# Side-chain substitutions in a minibinder against a bacterial PriB/PriC domain protein

The site on this bacterial primosomal replication protein PriB/PriC domain protein poses a problem of mixed chemistry. Its helices intersperse small and aliphatic side chains with charged and polar ones, and an adjoining loop carries glycine, valine and arginine. A binder must cover the nonpolar surface without stranding polar groups. All structures, and all gains, losses and neutral effects reported here, were computed rather than measured.

Target sequence: MAGITLAQAEAKLAAYLDAETAVLSGQEYTIGSRRLRRADLAEIREGVTFWNGKVAELSNGGAGVRVRGLTLG

Starting 90-residue minibinder: SSVPTEKEAEELIKKAKKAVEEGKGDPEKTVDSLIEIAEELAKKKGLPFSVDSEKERQHLIEVYKIFRKKYGPEKAGRFILYLAYLAENQ

The two are predicted to dock like this:
């Protein structure tokens, strides 16, 4: 299977949400080999947006989420 | 783009916590509160997010419960609120 599983997308989203919390409180956060800090907040928020979309999309795989006005990649 | 500002992100964290606390472990009450908050945020930003049917509501409850089990209710709540920012207009 090419692509990302729901479990992988959920883990990524959770990490970016934790990074957002940490950075907003003035701390650093590590995702994989990347050390992220407050200057990286825009990138973190884009990561949240991207992985939020992937979780929503993959949850829609059988009888998943379908929300009006939502654009799924 | 529909990425929240720094202040908006801080408010999302607080609003997700509040919705979870007020729901008292009831996923249905929690998701209803989260939907209300998400629709309000979407209106404020001019985004077309809305939950227009019971079928959509039940799907959101299901996704919330799956995510909550692994990562806790607050992150699950933030997932739901962030859906408002994914919506693109027409």
């Amino acid at each position: 299977m090419a692509g990302i599983t729901l479990a992988q997308a959920e883990a990524k989203l959770a990490a970016y949400l934790d990074a957002e919390t940490a950075v907003l409180s003035g701390q650093e956060y590590t995702i994989g080999s990347r050390r992220l800090r407050r200057a990286d907040l825009a990138e973190i928020r884009e990561g949240v947006t991207f992985w939020n979309g992937k979780v929503a999309e993959l949850s829609n795989g059988g009888a998943g989420v379908r929300v009006r006005g939502l654009t799924l990649g | 783009s529909s990425v929240p500002t720094e202040k908006e992100a801080e408010e999302l964290i607080k609003k997700a916590k509040k919705a979870v606390e007020e729901g008292k472990g009831d996923p249905e009450k929690t998701v209803d509160s989260l939907i209300e908050i998400a629709e309000e945020l979407a209106k404020k930003k001019g985004l077309p997010f809305s939950v227009d049917s019971e079928k959509e509501r039940q799907h959101l409850i299901e996704v919330y419960k799956i995510f909550r089990k692994k990562y806790g209710p607050e992150k699950a709540g933030r997932f739901i609120l962030y859906l408002a920012y994914l919506a693109e207009n027409q």

Each variant was built on, and compared with, the best design so far, termed the template. All mutations were in the binder.

## 1. Tyr71→Arg, Arg78→Leu

Tyr71 packed against target Glu10, Ala11 and Ala14. Arg78 lay against target Leu17, formed a salt bridge with Glu20, and hydrogen-bonded to Thr21 and the Leu17 backbone. In the prediction, the pair appeared strongly detrimental to binding. No reliable complex emerged. Leucine cannot make arginine's polar bonds, although either mutation could have been responsible.

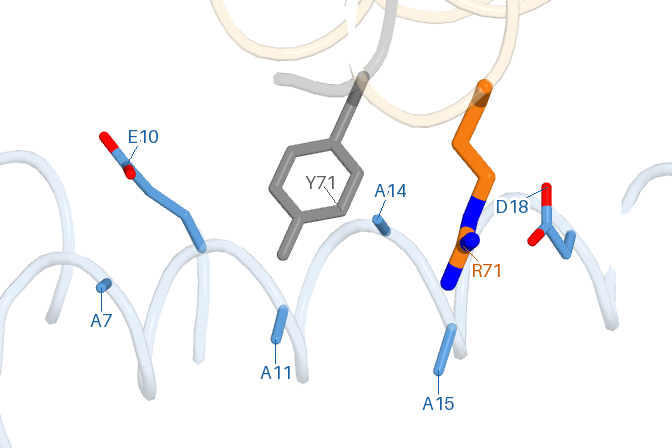
Tyr71→Arg near target Glu10, Ala11 and Ala14, with the old side chain gray, the new one orange and target residues blue. These views use one predicted model apiece and draw its polar contacts as dashes; a bond that most other predictions lack is treated as absent in the text.

## 2. Glu6→Gln, Tyr71→Phe, Arg78→Ala, Phe79→Met

Besides positions 71 and 78, this variant altered Glu6, which paired with target Arg38 and touched Leu24 and Leu41, and Phe79, which rested on target Leu13, Asn52, Val55 and Ala56. Placed in the template, the mutations seemed highly unfavorable to predicted binding. The arrangement became uncertain, plausibly because charge pairing and aromatic packing were removed together.

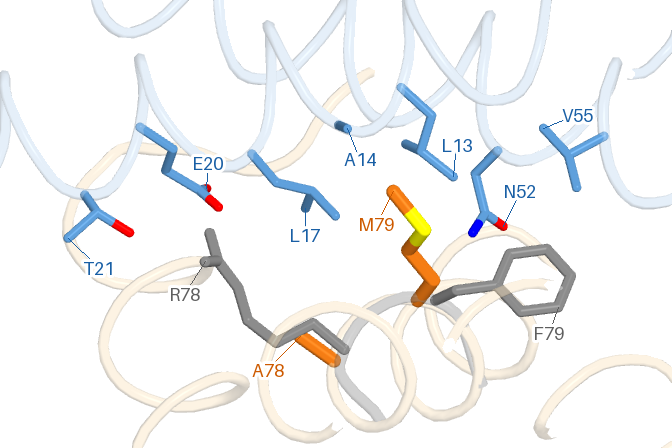
Phe79→Met and Arg78→Ala, laid onto the template's pose, near target Leu13, Leu17, Glu20 and Asn52.

## 3. Leu86→Gln

Leu86, in binder helix 4, packed against target Thr49, Asn52, Gly53 and Leu70. Applied to this binder, Leu86→Gln was predicted to be beneficial for binding, and the variant became the template. Glutamine kept contact with target Asn52 and Leu70 and hydrogen-bonded to the Thr49 backbone, suggesting that an amide suited this partly polar patch. Binder Ser50 also gained a backbone hydrogen bond with target Arg68, while Phe79 lost one to target Asn52.

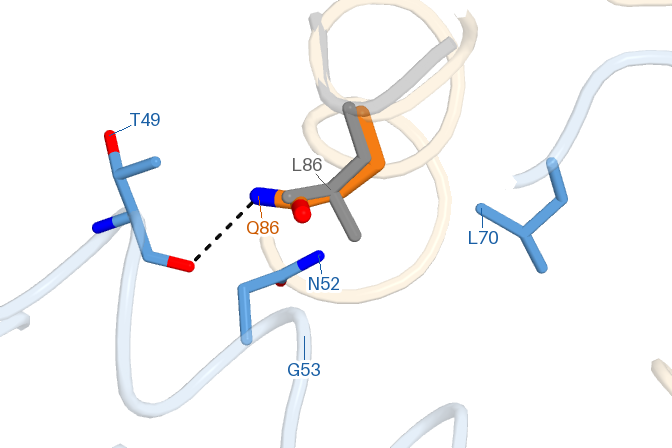
Leu86→Gln with target Thr49, Asn52, Gly53 and Leu70.

## 4. Val51→Arg, Lys55→Arg

Val51, in a binder loop, grazed target Val67, and Lys55 leaned on target Val65. With both arginines, the binder was expected to bind much less tightly. The complex could not be modelled with confidence. Bulky cations may fit poorly beside a target loop that already carries Arg66 and Arg68.

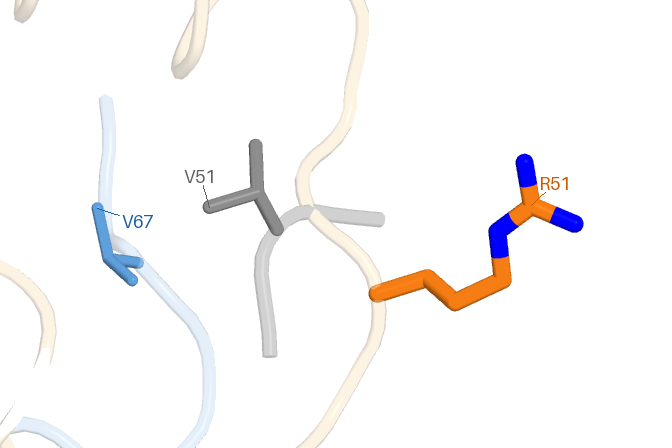
Val51→Arg, laid onto the template's pose, beside target Val67.

## 5. Glu56→Phe, Phe79→Tyr

Glu56 lay along target Val65, Arg66 and Val67, and Phe79 covered target Leu13, Asn52, Val55 and Ala56. The change was neutral for computed binding and was not kept. Both replacements retained those partners, and Tyr79 made a backbone hydrogen bond to target Asn52, but binder Ser50 lost its bond to the target loop. Gains and losses may have cancelled.

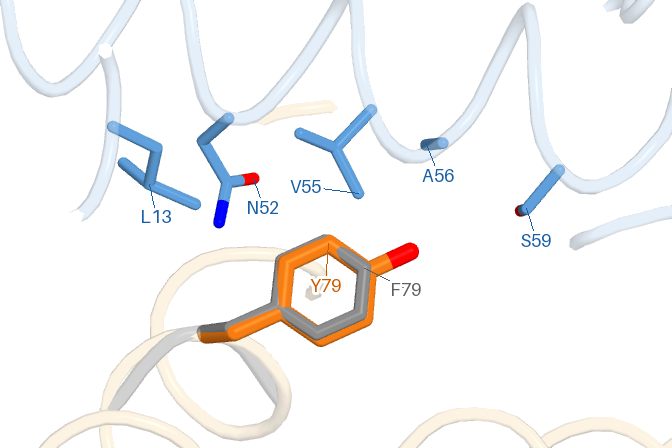
Phe79→Tyr with target Leu13, Asn52, Val55 and Ala56.

## 6. Ile13→Thr, Pro48→Asn, Glu56→Asn, His59→Phe

Ile13 skimmed target Thr21 and Leu24, and Pro48 skimmed target Arg68 and Gly69. Glu56 followed the target loop, while His59 touched target Ser59 and Asn60. The set appeared severely detrimental to modelled binding. No dependable pose remained, and the contacts did not single out a cause.

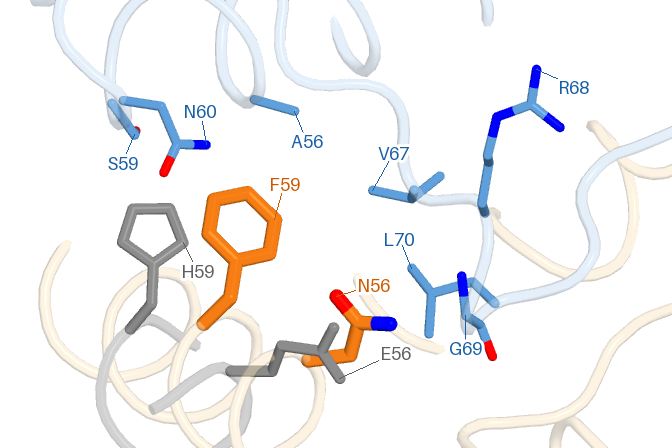
Glu56→Asn and His59→Phe near target Ser59, Asn60 and Val67.

## 7. Pro48→Lys, His59→Glu

Pro48 sat at the fringe of target Arg68 and Gly69, and His59, in helix 3, packed against target Ser59 and Asn60. In the template, these mutations seemed favorable to predicted binding, and both were carried forward. Lys48 remained peripheral, whereas Glu59 formed a salt bridge with target Arg66. Complementing the basic loop was a plausible explanation, though neither mutation was tested alone.

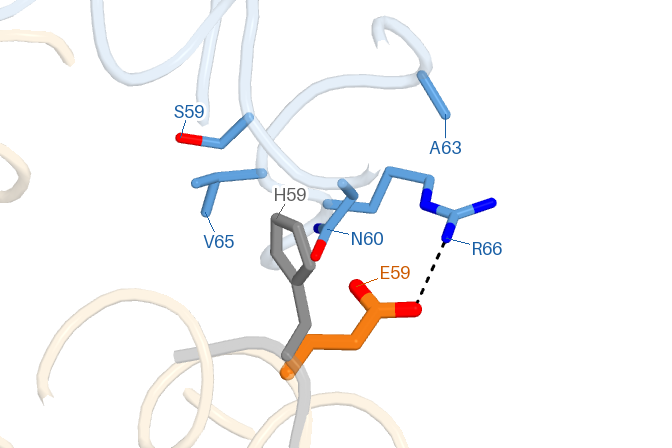
His59→Glu with target Ser59, Asn60 and Arg66.

## 8. Thr5→Ser, Val63→Ser, Gln86→Lys, Ala87→Val

Thr5 brushed target Arg45, Val63 packed on target Val65, and Ala87 brushed target Gly69 to Thr71. Gln86 hydrogen-bonded to the backbone of target Thr49 and Thr71. This combination was predicted to be detrimental to binding. Ser63 gained a hydrogen bond to target Ser59, but Lys86 merely touched target Gly53, Val87 made no lasting contact, and the Glu59 salt bridge disappeared. The lost polar bonds probably outweighed the new one.

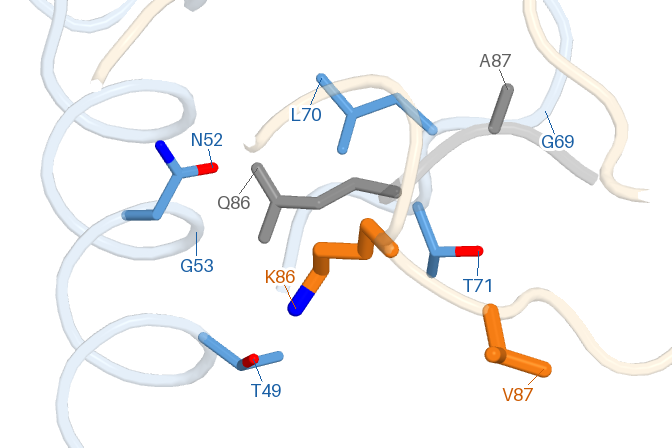
Gln86→Lys and Ala87→Val near target Thr49, Gly53 and Thr71.

## 9. Val3→Ile, Ala9→Lys, Lys48→Pro, Tyr71→Phe

Val3 packed on target Arg45 and Thr49, and Tyr71 on target Glu10, Ala11 and Ala14. Ala9 lightly touched target Glu20 and Leu24, as Lys48 did the target loop. With these mutations, the binder was expected to bind far less tightly. Its placement became unreliable. Loss of the tyrosine hydroxyl or crowding by Lys9 may have contributed.

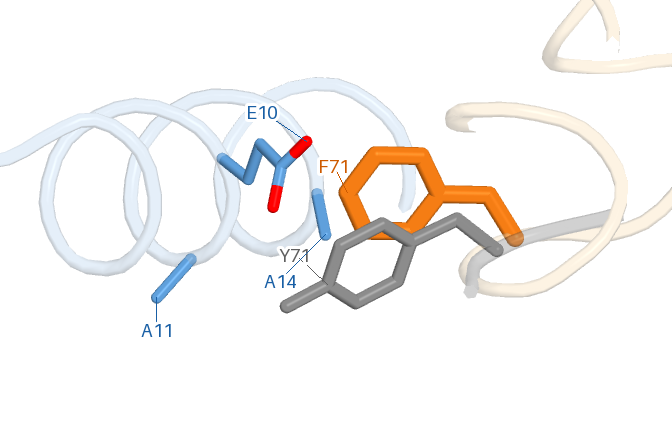
Tyr71→Phe with target Glu10, Ala11 and Ala14.

## 10. Glu6→Gly, Glu10→Arg, Leu60→Ile, Tyr71→Trp

Binder Glu6 paired with target Arg38, and binder Glu10 touched target Leu24. Leu60 contacted target Val67, and Tyr71 covered target Ala11 and Ala14. The change greatly hurt computed binding. No credible complex was obtained. Glycine forfeits the salt bridge and can destabilize a helix, and tryptophan may have been too large.

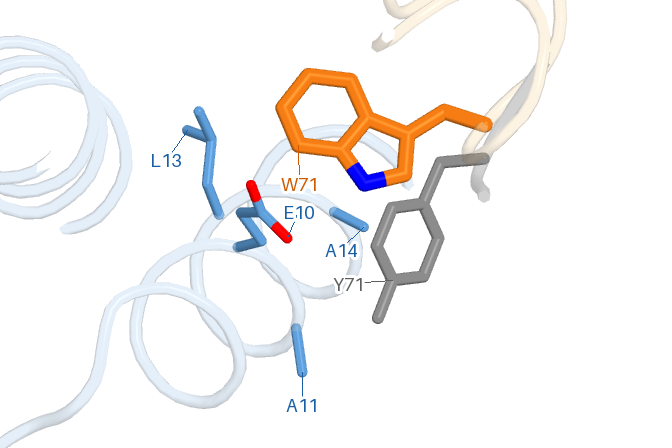
Tyr71→Trp near target Glu10, Ala11, Leu13 and Ala14.

## 11. Val3→Ala, Glu59→His, Arg78→Met, Gln86→Ala

Val3 rested on target Arg45 and Thr49. Glu59 bonded to target Arg66, Arg78 to target Leu17, Glu20 and Thr21, and Gln86 to target Thr49 and Thr71. The mutations appeared strongly detrimental to predicted binding. Met78 kept only the packing on target Leu17, His59 returned to target Ser59 and Asn60, and both alanines made marginal contact. Nonpolar contact apparently could not replace the polar bonds.

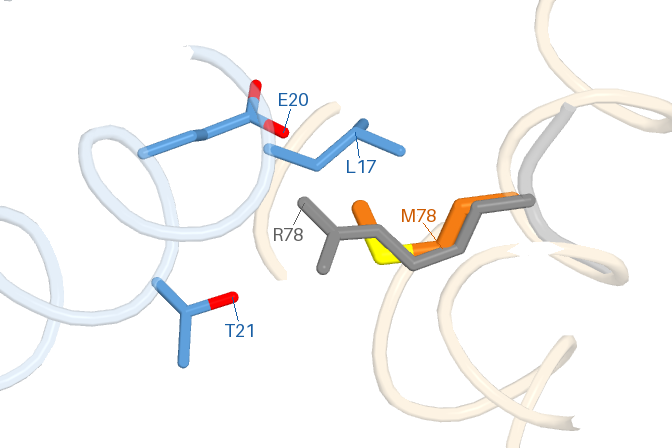
Arg78→Met with target Leu17, Glu20 and Thr21.

## 12. Phe49→Leu

Phe49, in a binder loop, packed against target Val67. Placed in the template, Phe49→Leu seemed highly unfavorable to modelled binding. Leucine made no persistent contact, and binder Ser50 and Asp52 lost their interactions with target Arg68. The larger ring probably held the two loops together.

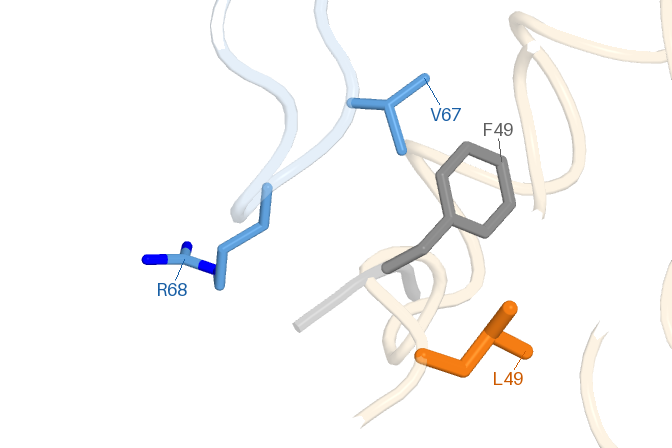
Phe49→Leu beside target Val67 and Arg68.

## 13. Arg78→Tyr

Arg78, in helix 4, linked target Leu17, Glu20 and Thr21. Applied alone, Arg78→Tyr was predicted to be very detrimental to binding. No trustworthy pose was found. Arginine combines an aliphatic stem with a positive, hydrogen-bonding tip, and the need for both would fit the results with leucine, alanine and methionine too.

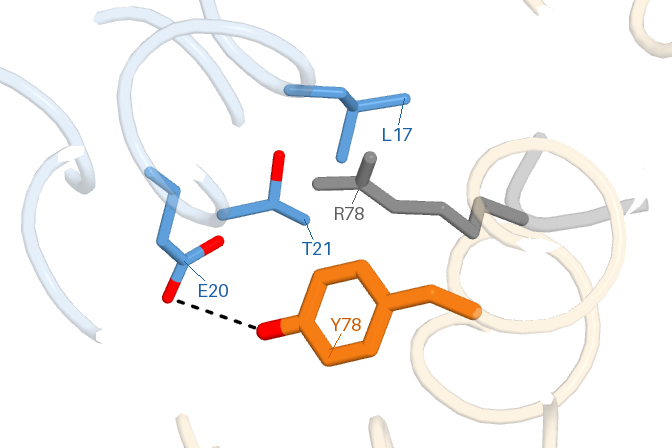
Arg78→Tyr with target Leu17, Glu20 and Thr21.

## 14. Glu6→Gln, Phe67→Arg

Glu6 contacted target Leu24, Leu41 and Arg38, and Phe67 packed on target Glu10 and Leu13. With this pair, the binder was expected to bind much less tightly. The docking was again uncertain. Glutamine lacks the charge that complemented target Arg38, and arginine may have covered target Leu13 poorly; the effects were not separable.

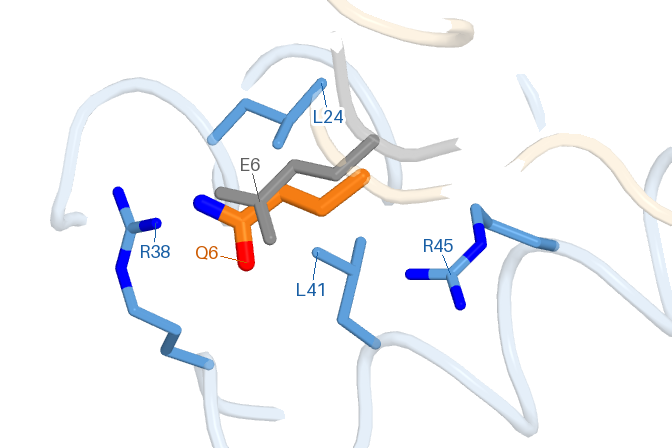
Glu6→Gln with target Leu24, Arg38, Leu41 and Arg45.

## 15. Ala9→Ile, Lys14→Arg, Ile66→Ser, Tyr82→Arg

Ala9 grazed target Glu20 and Leu24, Ile66 grazed target Glu10, and Lys14 had no consistent partner. Tyr82 packed on target Leu17, Val48 and Asn52 and hydrogen-bonded to Glu20. The change helped computed binding, and this variant became the template. Arg82 formed a salt bridge with target Glu20 and hydrogen bonds to Thr49 and the Arg45 backbone, while still touching Val48 and Asn52. Ile9 packed against target Glu20 and Arg45; Arg14 and Ser66 gained nothing. The denser network around target Glu20 was the likeliest cause, although no mutation was isolated.

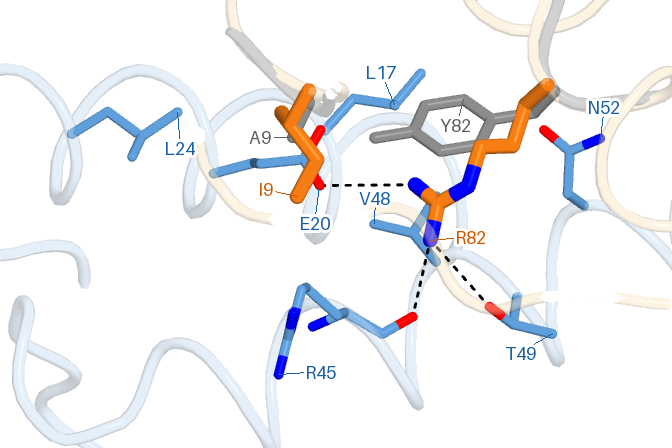
Tyr82→Arg and Ala9→Ile with target Glu20, Arg45, Val48, Thr49 and Asn52.

## 16. Phe67→Thr, Lys75→Arg

Phe67 lay on target Glu10 and Leu13. Lys75 crossed target Ala14 and Leu17 and paired with Asp18. The mutations appeared severely detrimental to predicted binding. Arg75 preserved the packing and salt bridge, whereas Thr67 no longer reached the target, making loss of the ring the more probable cause.

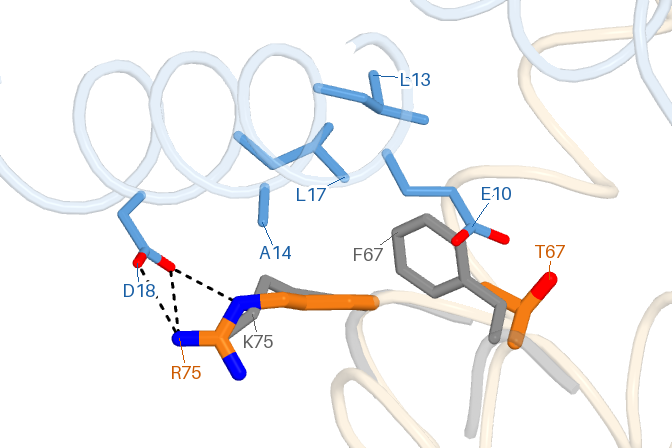
Lys75→Arg and Phe67→Thr near target Glu10, Leu13, Leu17 and Asp18.

## 17. Val3→Ile

Val3, in the binder's N-terminal loop, touched target Arg45. In the template, Val3→Ile seemed inconsequential for modelled binding and was not adopted. Isoleucine made the same contact, so its extra carbon apparently added little.

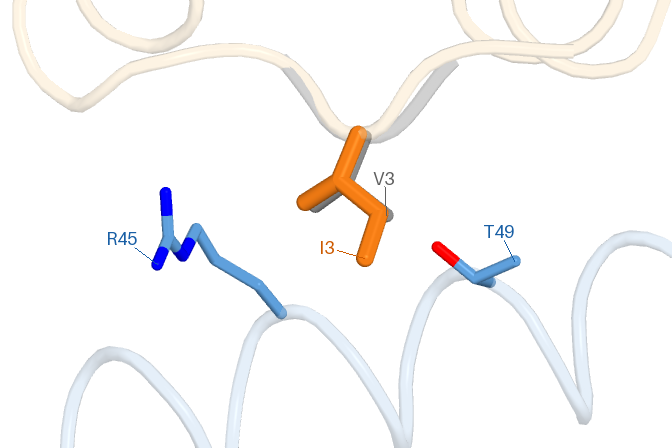
Val3→Ile near target Arg45 and Thr49.

## Final design and requirements of the site

Variant 15 was the best overall, with a confidently modelled interface and predicted binding far better than the starting design's. It carried Ala9→Ile, Lys14→Arg, Pro48→Lys, His59→Glu, Ile66→Ser, Tyr82→Arg and Leu86→Gln.

Final sequence: SSVPTEKEIEELIRKAKKAVEEGKGDPEKTVDSLIEIAEELAKKKGLKFSVDSEKERQELIEVYKSFRKKYGPEKAGRFILRLAYQAENQ

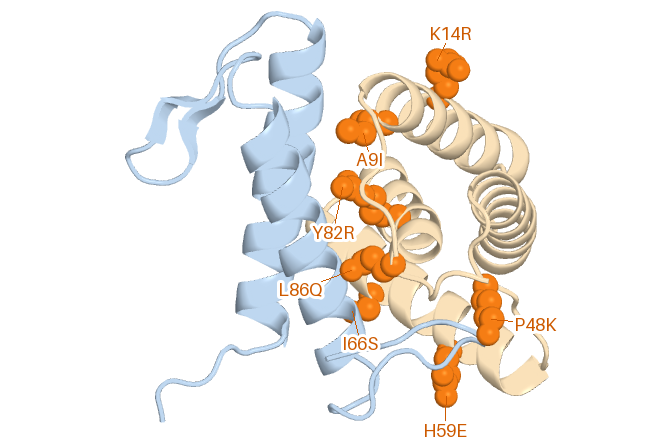
The final complex, with the target pale blue, the binder pale orange and side chains differing from the start as orange spheres.

The predictions favored long, basic side chains on binder helix 4: Arg78 and Arg82 around target Glu20, and Lys75 against target Asp18. They also favored glutamine at binder position 86, beside target Thr49 and Asn52. Acidic Glu6 and Asp52 met target Arg38 and Arg68. Glu59 belonged to a favorable pair, but its salt bridge was not evident in the final model.

The nonpolar patches favored aromatic binder residues: Phe49 on target Val67, Phe67 and Phe79 around target Leu13, and Tyr71 over target Ala11 and Ala14. Position 3 accepted valine or isoleucine.

The clearest changes to avoid, each unfavorable alone, were shrinking Phe49 to leucine and replacing Arg78 with tyrosine. On weaker evidence from combined mutations, the predictions also disfavored other uncharged residues at position 78, neutralizing Glu6, replacing Phe67 or Tyr71, and introducing arginine at positions 51 and 55 beside the target's basic loop.